Researcher: A methionine sits on a helix beside a strand in our target, disease resistance protein RGA5-like isoform X1 from Diospyros lotus, possibly just one domain of it.

The target sequence is MIRAGQDKKQRIVIKLTMKSPKDRSKAMTIATKAAVSGNVSVKFEGEEKDKLVVIGNRVDHTALMKLLRKKVDRHASLEEVKEVEDIPA

The starting 80-residue minibinder is SEKEEIEVVKDLLKDLPKEEDGNPQVAVNLMNTLVNFVADIKDKQVRASLLSLAEDHVKKSGNPKLKRLFVKAVRKILGS

Folding the sequences together gives this model.
């Protein structure tokens, strides 16, 4: 049985202030760990590379935001969460 | 800058052995994250240099599972 919500990929866009390479590697690691049982793609976007883009299934964006705000930028803001349809249901 | 990109890659490389021992799927995702970061670097010489740095790190680790993950990630992201 394939659960539709768990098999669909989400695109999550988070705006972060990252002042150092350490902030960037922390943010990437935190986002990567947010999809423990699924696949994830993590990258930076935007002219200032201040947007962390997470594409993956089984990503809990609420838990991800809490960790990013705690460990990287307390003012981190969630800009987008939407489903990306890869496989017809 | 190149110096900042080197530091990010080095930091991600440090986390790989821990994740392979703990959660193999996270190690796969982390390796893919590292290779995607390098692939998005516009300067081809910097990109090649950082791929070489990552390969050397994986070779020195003596961990054949990390070597296989690196090869798979490079083929998936840069070979297609």
């Amino acid at each position: 049985m394939i659960r539709a919500g768990q098999d669909k990929k989400q695109r999550i866009v988070i705006k972060l202030t990252m002042k150092s390479p350490k902030d960037r590697s922390k943010a990437m690691t935190i986002a990567t760990k947010a999809a423990v049982s699924g696949n994830v793609s993590v990258k930076f976007e935007g002219e200032e590379k201040d947007k962390l883009v997470v594409i993956g299934n089984r990503v809990d964006h609420t838990a991800l935001m809490k960790l990013l705000r705690k460990k990287v930028d307390r003012h981190a803001s969630l800009e987008e969460v939407k489903e990306v349809e890869d496989i017809p249901a | 800058s190149e110096k900042e990109e080197i530091e990010v890659v080095k930091d991600l490389l440090k986390d790989l052995p821990k994740e392979e021992d703990g959660n193999p799927q996270v190690a796969v995702n982390l390796m893919n994250t590292l290779v995607n970061f390098v692939a998005d670097i516009k300067d081809k010489q910097v990109r090649a240099s950082l791929l070489s740095l990552a390969e050397d790190h994986v070779k020195k680790s003596g961990n054949p599972k990390l070597k296989r993950l690196f090869v798979k990630a490079v083929r998936k992201i840069l070979g297609s």

Modeller: That is the target's Met28. Binder helix 1 runs along its helix, while helix 2 also reaches the neighbouring loop and strand. All structures and binding outcomes here are computer predictions, not measurements.

Researcher: Each mutant is compared with the parent sequence, the best binder so far. What does Asp15 to Lys do in helix 1?

Modeller: It is predicted to be tolerated. Lysine rests against the target's Thr29 where aspartate made a hydrogen bond, so that bond seems dispensable. The parent sequence stays.

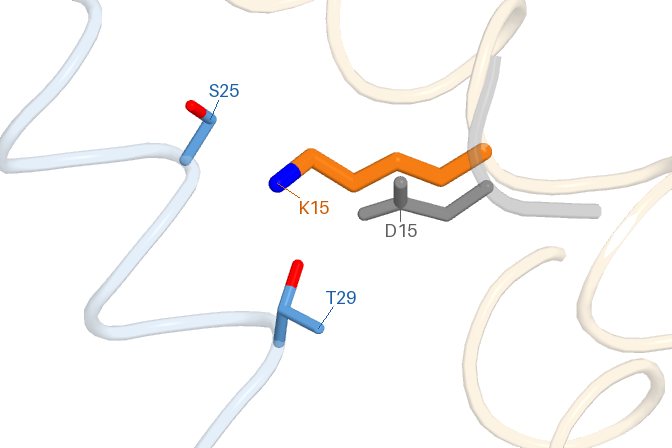
Asp15 to Lys near target Ser25 and Thr29, with the old side chain gray, the new one orange and target residues blue. Throughout, dashed lines are the polar contacts of just the one model drawn; a bond that most other predictions lack is treated as absent in the text.

Researcher: And Glu4 to Leu in helix 1, with Phe37 to Arg in helix 2?

Modeller: That pair is expected to hurt badly. Leu4 keeps the target's Pro21 and adds its Arg24. Arg37 still touches target Met28 but trades Phe44 for Lys43. Replacing an aromatic contact with a positive charge beside a lysine is a plausible cause, though neither mutation is isolated.

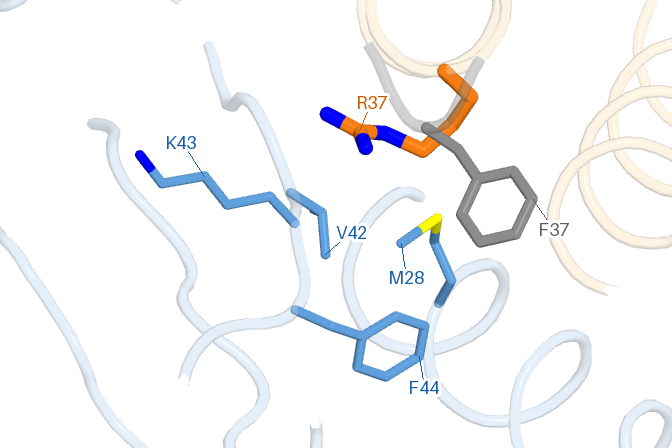
Phe37 to Arg beside target Met28, Val42, Lys43 and Phe44.

Researcher: What about Thr33 to Asn with Val38 to Ile, both in helix 2?

Modeller: Together they are predicted to stabilize the complex, and this mutant becomes the parent sequence. Asn33 retains threonine's contacts with target Met28 and Val42 and its hydrogen bond to Thr32. It also reaches the target's Ser41 and bonds to the Val42 backbone, as suits an amide beside a strand edge. Position 38 has no lasting target contact either way, but may share the credit.

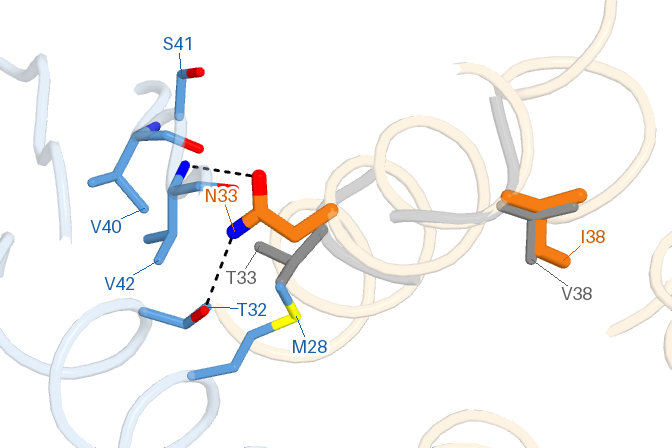
Thr33 to Asn and Val38 to Ile, with target Met28, Thr32, Val40, Ser41 and Val42.

Researcher: How do Glu7 to Lys and Asp15 to Ala fare in helix 1?

Modeller: No real change is predicted. Lys7 lies against the target's Pro21 as glutamate does. Asp15 only grazes target Thr29 in this parent sequence, so alanine gives up little.

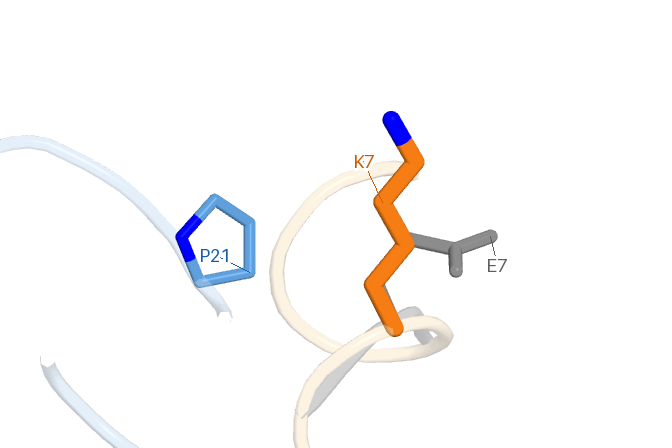
Glu7 to Lys beside target Pro21.

Researcher: Take Asp11 to Trp in helix 1, with Leu30 to Gln in helix 2.

Modeller: This mutant is predicted to be damaging. Trp11 covers target Lys22 and Ser25 but loses aspartate's hydrogen bond to the serine. Gln30 still meets target Thr32, now with a polar group. The binder's Glu19 also loses its salt bridge to target Lys33, and Asn33 leaves target Met28. Either the added bulk or the added polarity could be responsible.

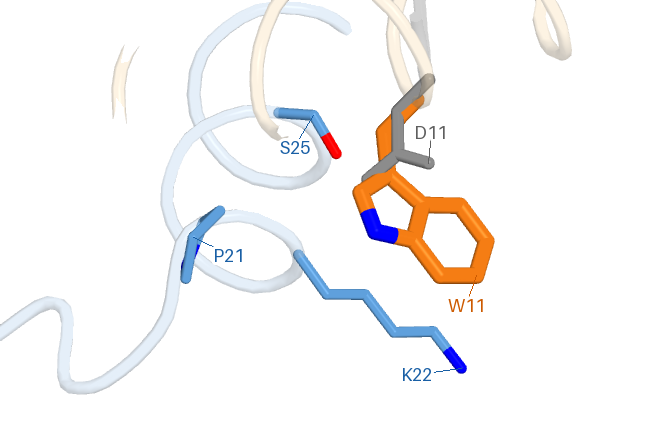
Asp11 to Trp near target Pro21, Lys22 and Ser25.

Researcher: What of Gly79 to Asn, in the binder's terminal loop?

Modeller: It is expected to neither help nor hurt. Neither residue holds a target contact. The Glu19 bridge to target Lys33 disappears here too, suggesting it is not essential.

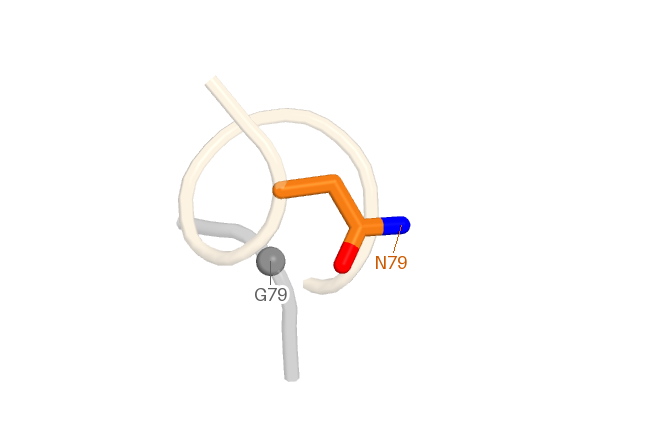
Gly79 to Asn, with no target residue close enough to draw.

Researcher: And Phe37 to Met in helix 2?

Modeller: It is predicted to destabilize the complex. Phenylalanine touches both Met28 and Phe44 of the target, whereas methionine reaches only Phe44. Hydrogen bonds from binder Asp11, Gln25 and Asn29 also vanish. A rigid ring may seat the helix better than a flexible chain.

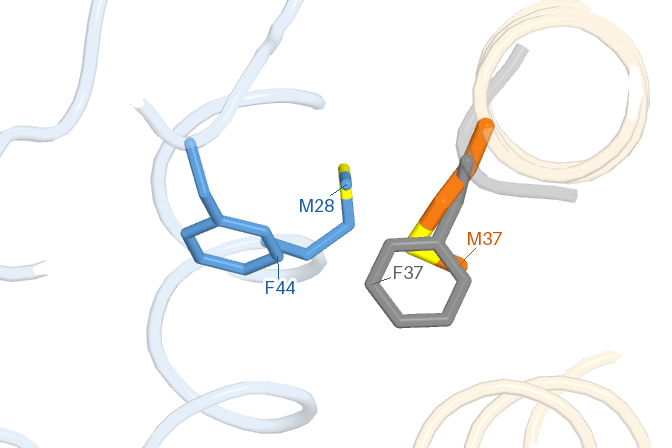
Phe37 to Met beside target Met28 and Phe44.

Researcher: What happens with Leu16 to Val in helix 1?

Modeller: It is predicted to be advantageous, and is carried into the parent sequence. Neither side chain keeps contact with the target, so the effect is presumably indirect. Binder Asp40 gains a salt bridge to target Lys43, Leu30 reaches target Thr29, and Glu19 settles against target Lys33, although Asn29 loses a bond to the target's Val40 backbone. The smaller residue may let the helices shift.

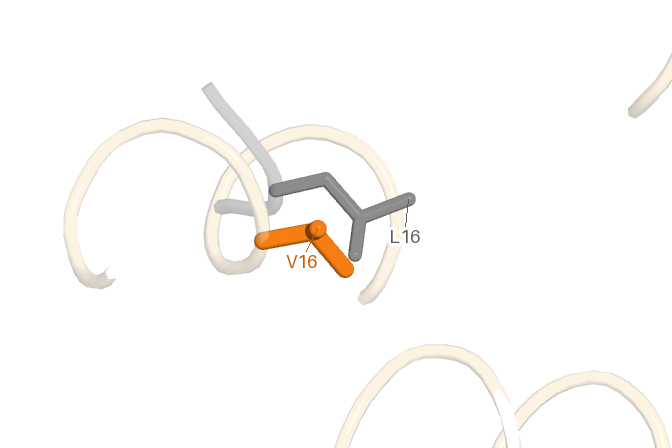
Leu16 to Val, with no target residue close enough to draw.

Researcher: Consider Ser52 to Ala in helix 3 and Lys65 to Ile in helix 4.

Modeller: The predictions show little difference. Both positions lie away from the target before and after.

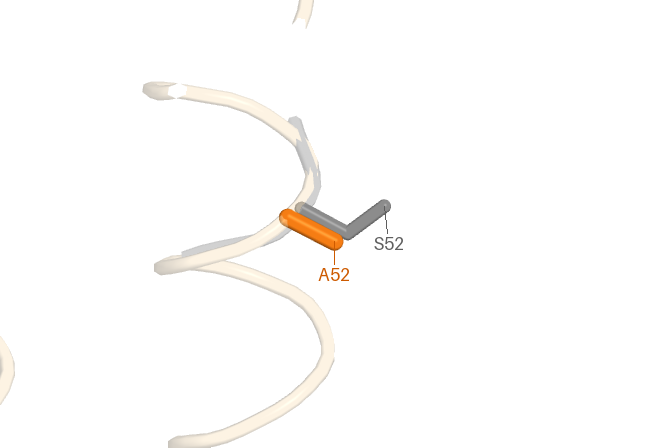
Ser52 to Ala, with no target residue close enough to draw.

Researcher: And Asp11 to Leu in helix 1, with Ala39 to Met in helix 2?

Modeller: The pair is predicted to be tolerated. Leu11 gives up the hydrogen bond to target Ser25 but spreads across Pro21, Lys22 and Ser25, so nonpolar contact may compensate. Position 39 stays off the interface.

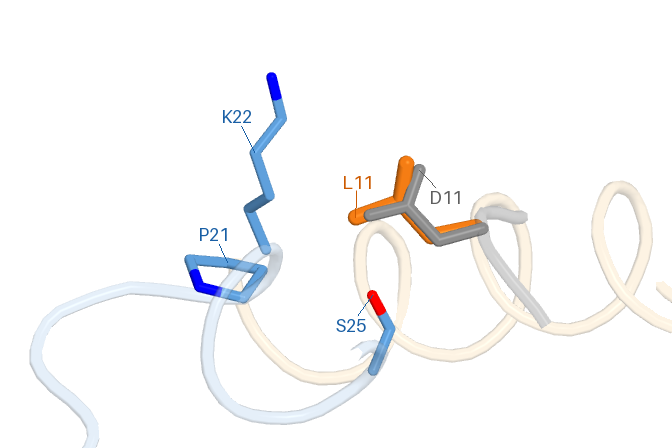
Asp11 to Leu near target Pro21, Lys22 and Ser25.

Researcher: How about Glu5 to Asp in helix 1 with Arg75 to Ala in helix 4?

Modeller: Predicted binding is about the same. Neither the shortened acid nor the removed positive charge involves a stable target contact.

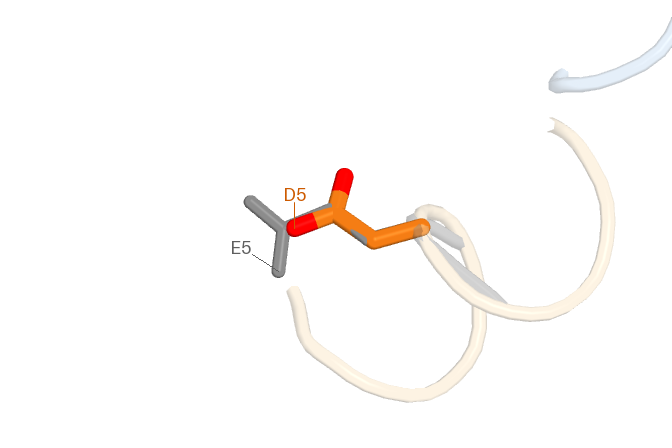
Glu5 to Asp, with no target residue close enough to draw.

Researcher: What does Lys76 to Arg do in helix 4?

Modeller: It is expected to be neutral. Both side chains are positive and merely brush the target's Asn39.

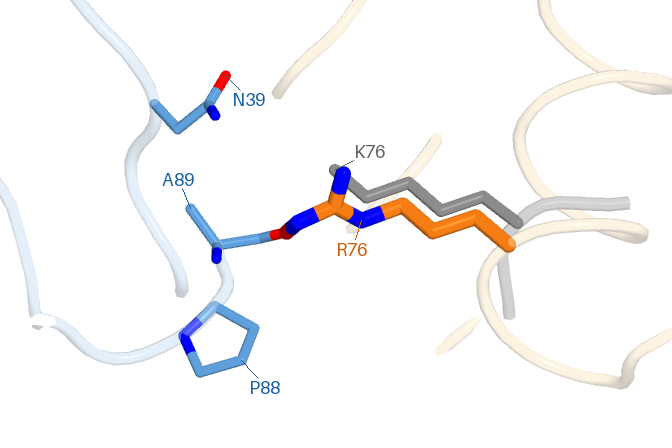
Lys76 to Arg near target Asn39, Pro88 and Ala89.

Researcher: And Glu7 to Lys alone?

Modeller: This helix 1 charge reversal is predicted to be tolerated. Both residues lean on target Pro21, probably through their carbon chains, which would make the charge unimportant.

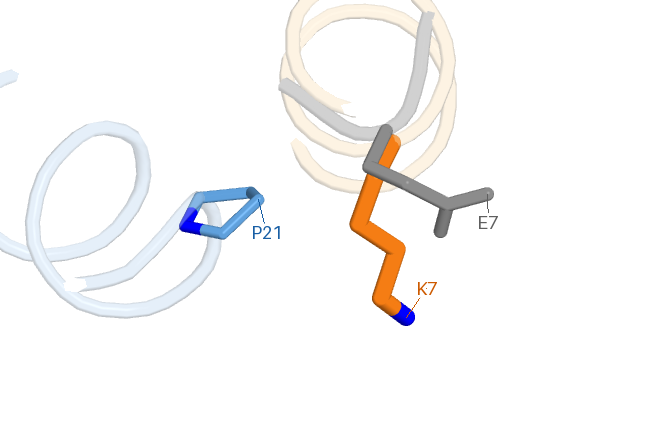
Glu7 to Lys beside target Pro21.

Researcher: And Arg75 to Ala alone?

Modeller: No appreciable effect is predicted. This helix 4 arginine has no persistent target contact to lose.

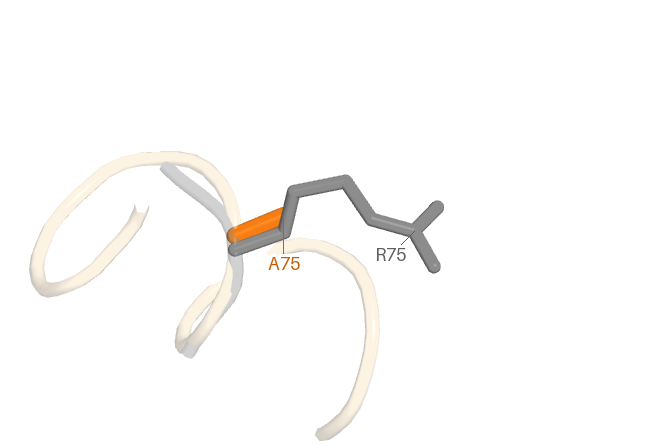
Arg75 to Ala, with no target residue close enough to draw.

Researcher: What about Phe37 to Ala?

Modeller: It is expected to hurt. In the current parent sequence the ring rests on the target's Phe44, which alanine cannot reach. Together with the methionine result, this suggests that helix 2 benefits from an aromatic ring here.

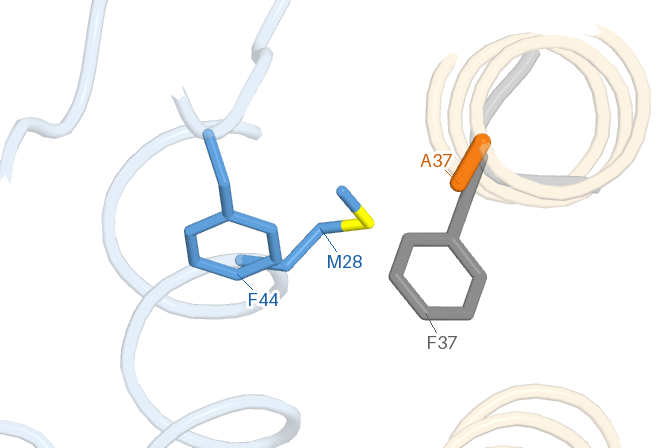
Phe37 to Ala beside target Met28 and Phe44.

Researcher: How does Leu30 to Ile fare in helix 2?

Modeller: It is predicted to destabilize the complex severely. Leucine touches target Thr29 and Thr32, while isoleucine keeps only Thr32, which binder Asn29 now touches too. Branching next to the backbone may fit poorly, though the contacts alone do not explain so large a loss.

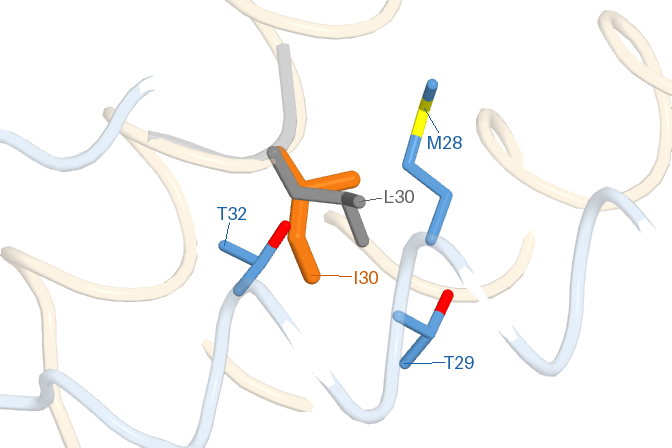
Leu30 to Ile beside target Met28, Thr29 and Thr32.

Researcher: And Lys67 to Tyr in helix 4?

Modeller: The expected binding is essentially unchanged. Like the lysine, the new ring finds no partner on the target.

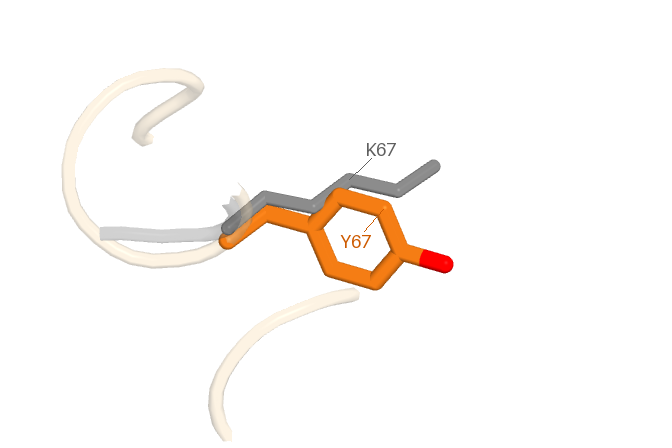
Lys67 to Tyr, with no target residue close enough to draw.

Researcher: What about Asn23 to Leu in the loop before helix 2, with Asn29 to Ser in that helix?

Modeller: The combination is predicted to be damaging. Leu23 loses a faint contact with target Val36. Asn29 bonds to the target's Gly38 backbone and lies against its Asn39 and Val40, whereas the shorter serine makes only a bond to the Val40 backbone. Binder Glu19 also lets go of target Lys33. A looser hold on the target's loop is a likely cause, but either mutation may contribute.

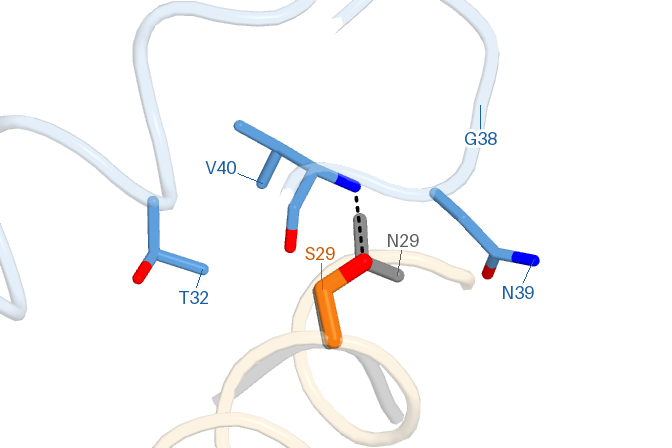
Asn29 to Ser near target Thr32, Gly38, Asn39 and Val40.

Researcher: And Ala39 to Met alone?

Modeller: It is predicted to be tolerated. Although it sits in helix 2, neither side chain engages the target, and the parent sequence stays.

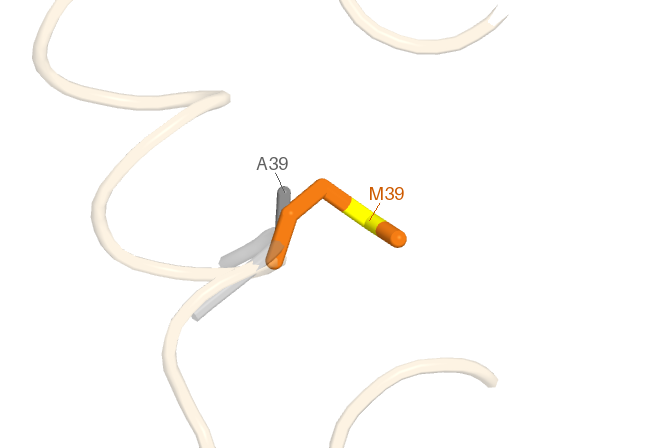
Ala39 to Met, with no target residue close enough to draw.

Researcher: Which design is best overall?

Modeller: The one carrying Leu16 to Val, Thr33 to Asn and Val38 to Ile. It is predicted to bind better than the start, with a confidently modelled interface.

Its sequence is SEKEEIEVVKDLLKDVPKEEDGNPQVAVNLMNNLVNFIADIKDKQVRASLLSLAEDHVKKSGNPKLKRLFVKAVRKILGS

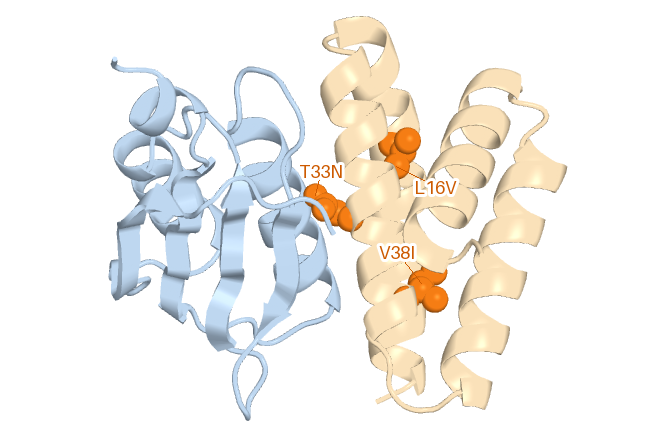
The final complex, with the target pale blue, the binder pale orange and side chains that differ from the start as orange spheres.

Researcher: What does this target want from a binder?

Modeller: The predictions favor a closely fitted helix 2: an aromatic Phe37 against target Phe44, and Leu30 against target Thr29 and Thr32. They also favor amides at binder positions 29 and 33, bonding to the backbone of the target's loop and strand, though both were changed only alongside other mutations.

Helix 1 covers target Pro21, Ser25 and Met28, and appears more forgiving at positions 7 and 15, with room for leucine at 11. Binder Glu19 and Asp40 pair with target Lys33 and Lys43, and valine is favored over leucine at binder position 16, apparently indirectly.

The predictions argue against removing the ring at 37 or putting isoleucine at 30, and suggest caution with tryptophan at 11, glutamine at 30 or serine at 29. The mutations in helices 3 and 4 offer no predicted gain.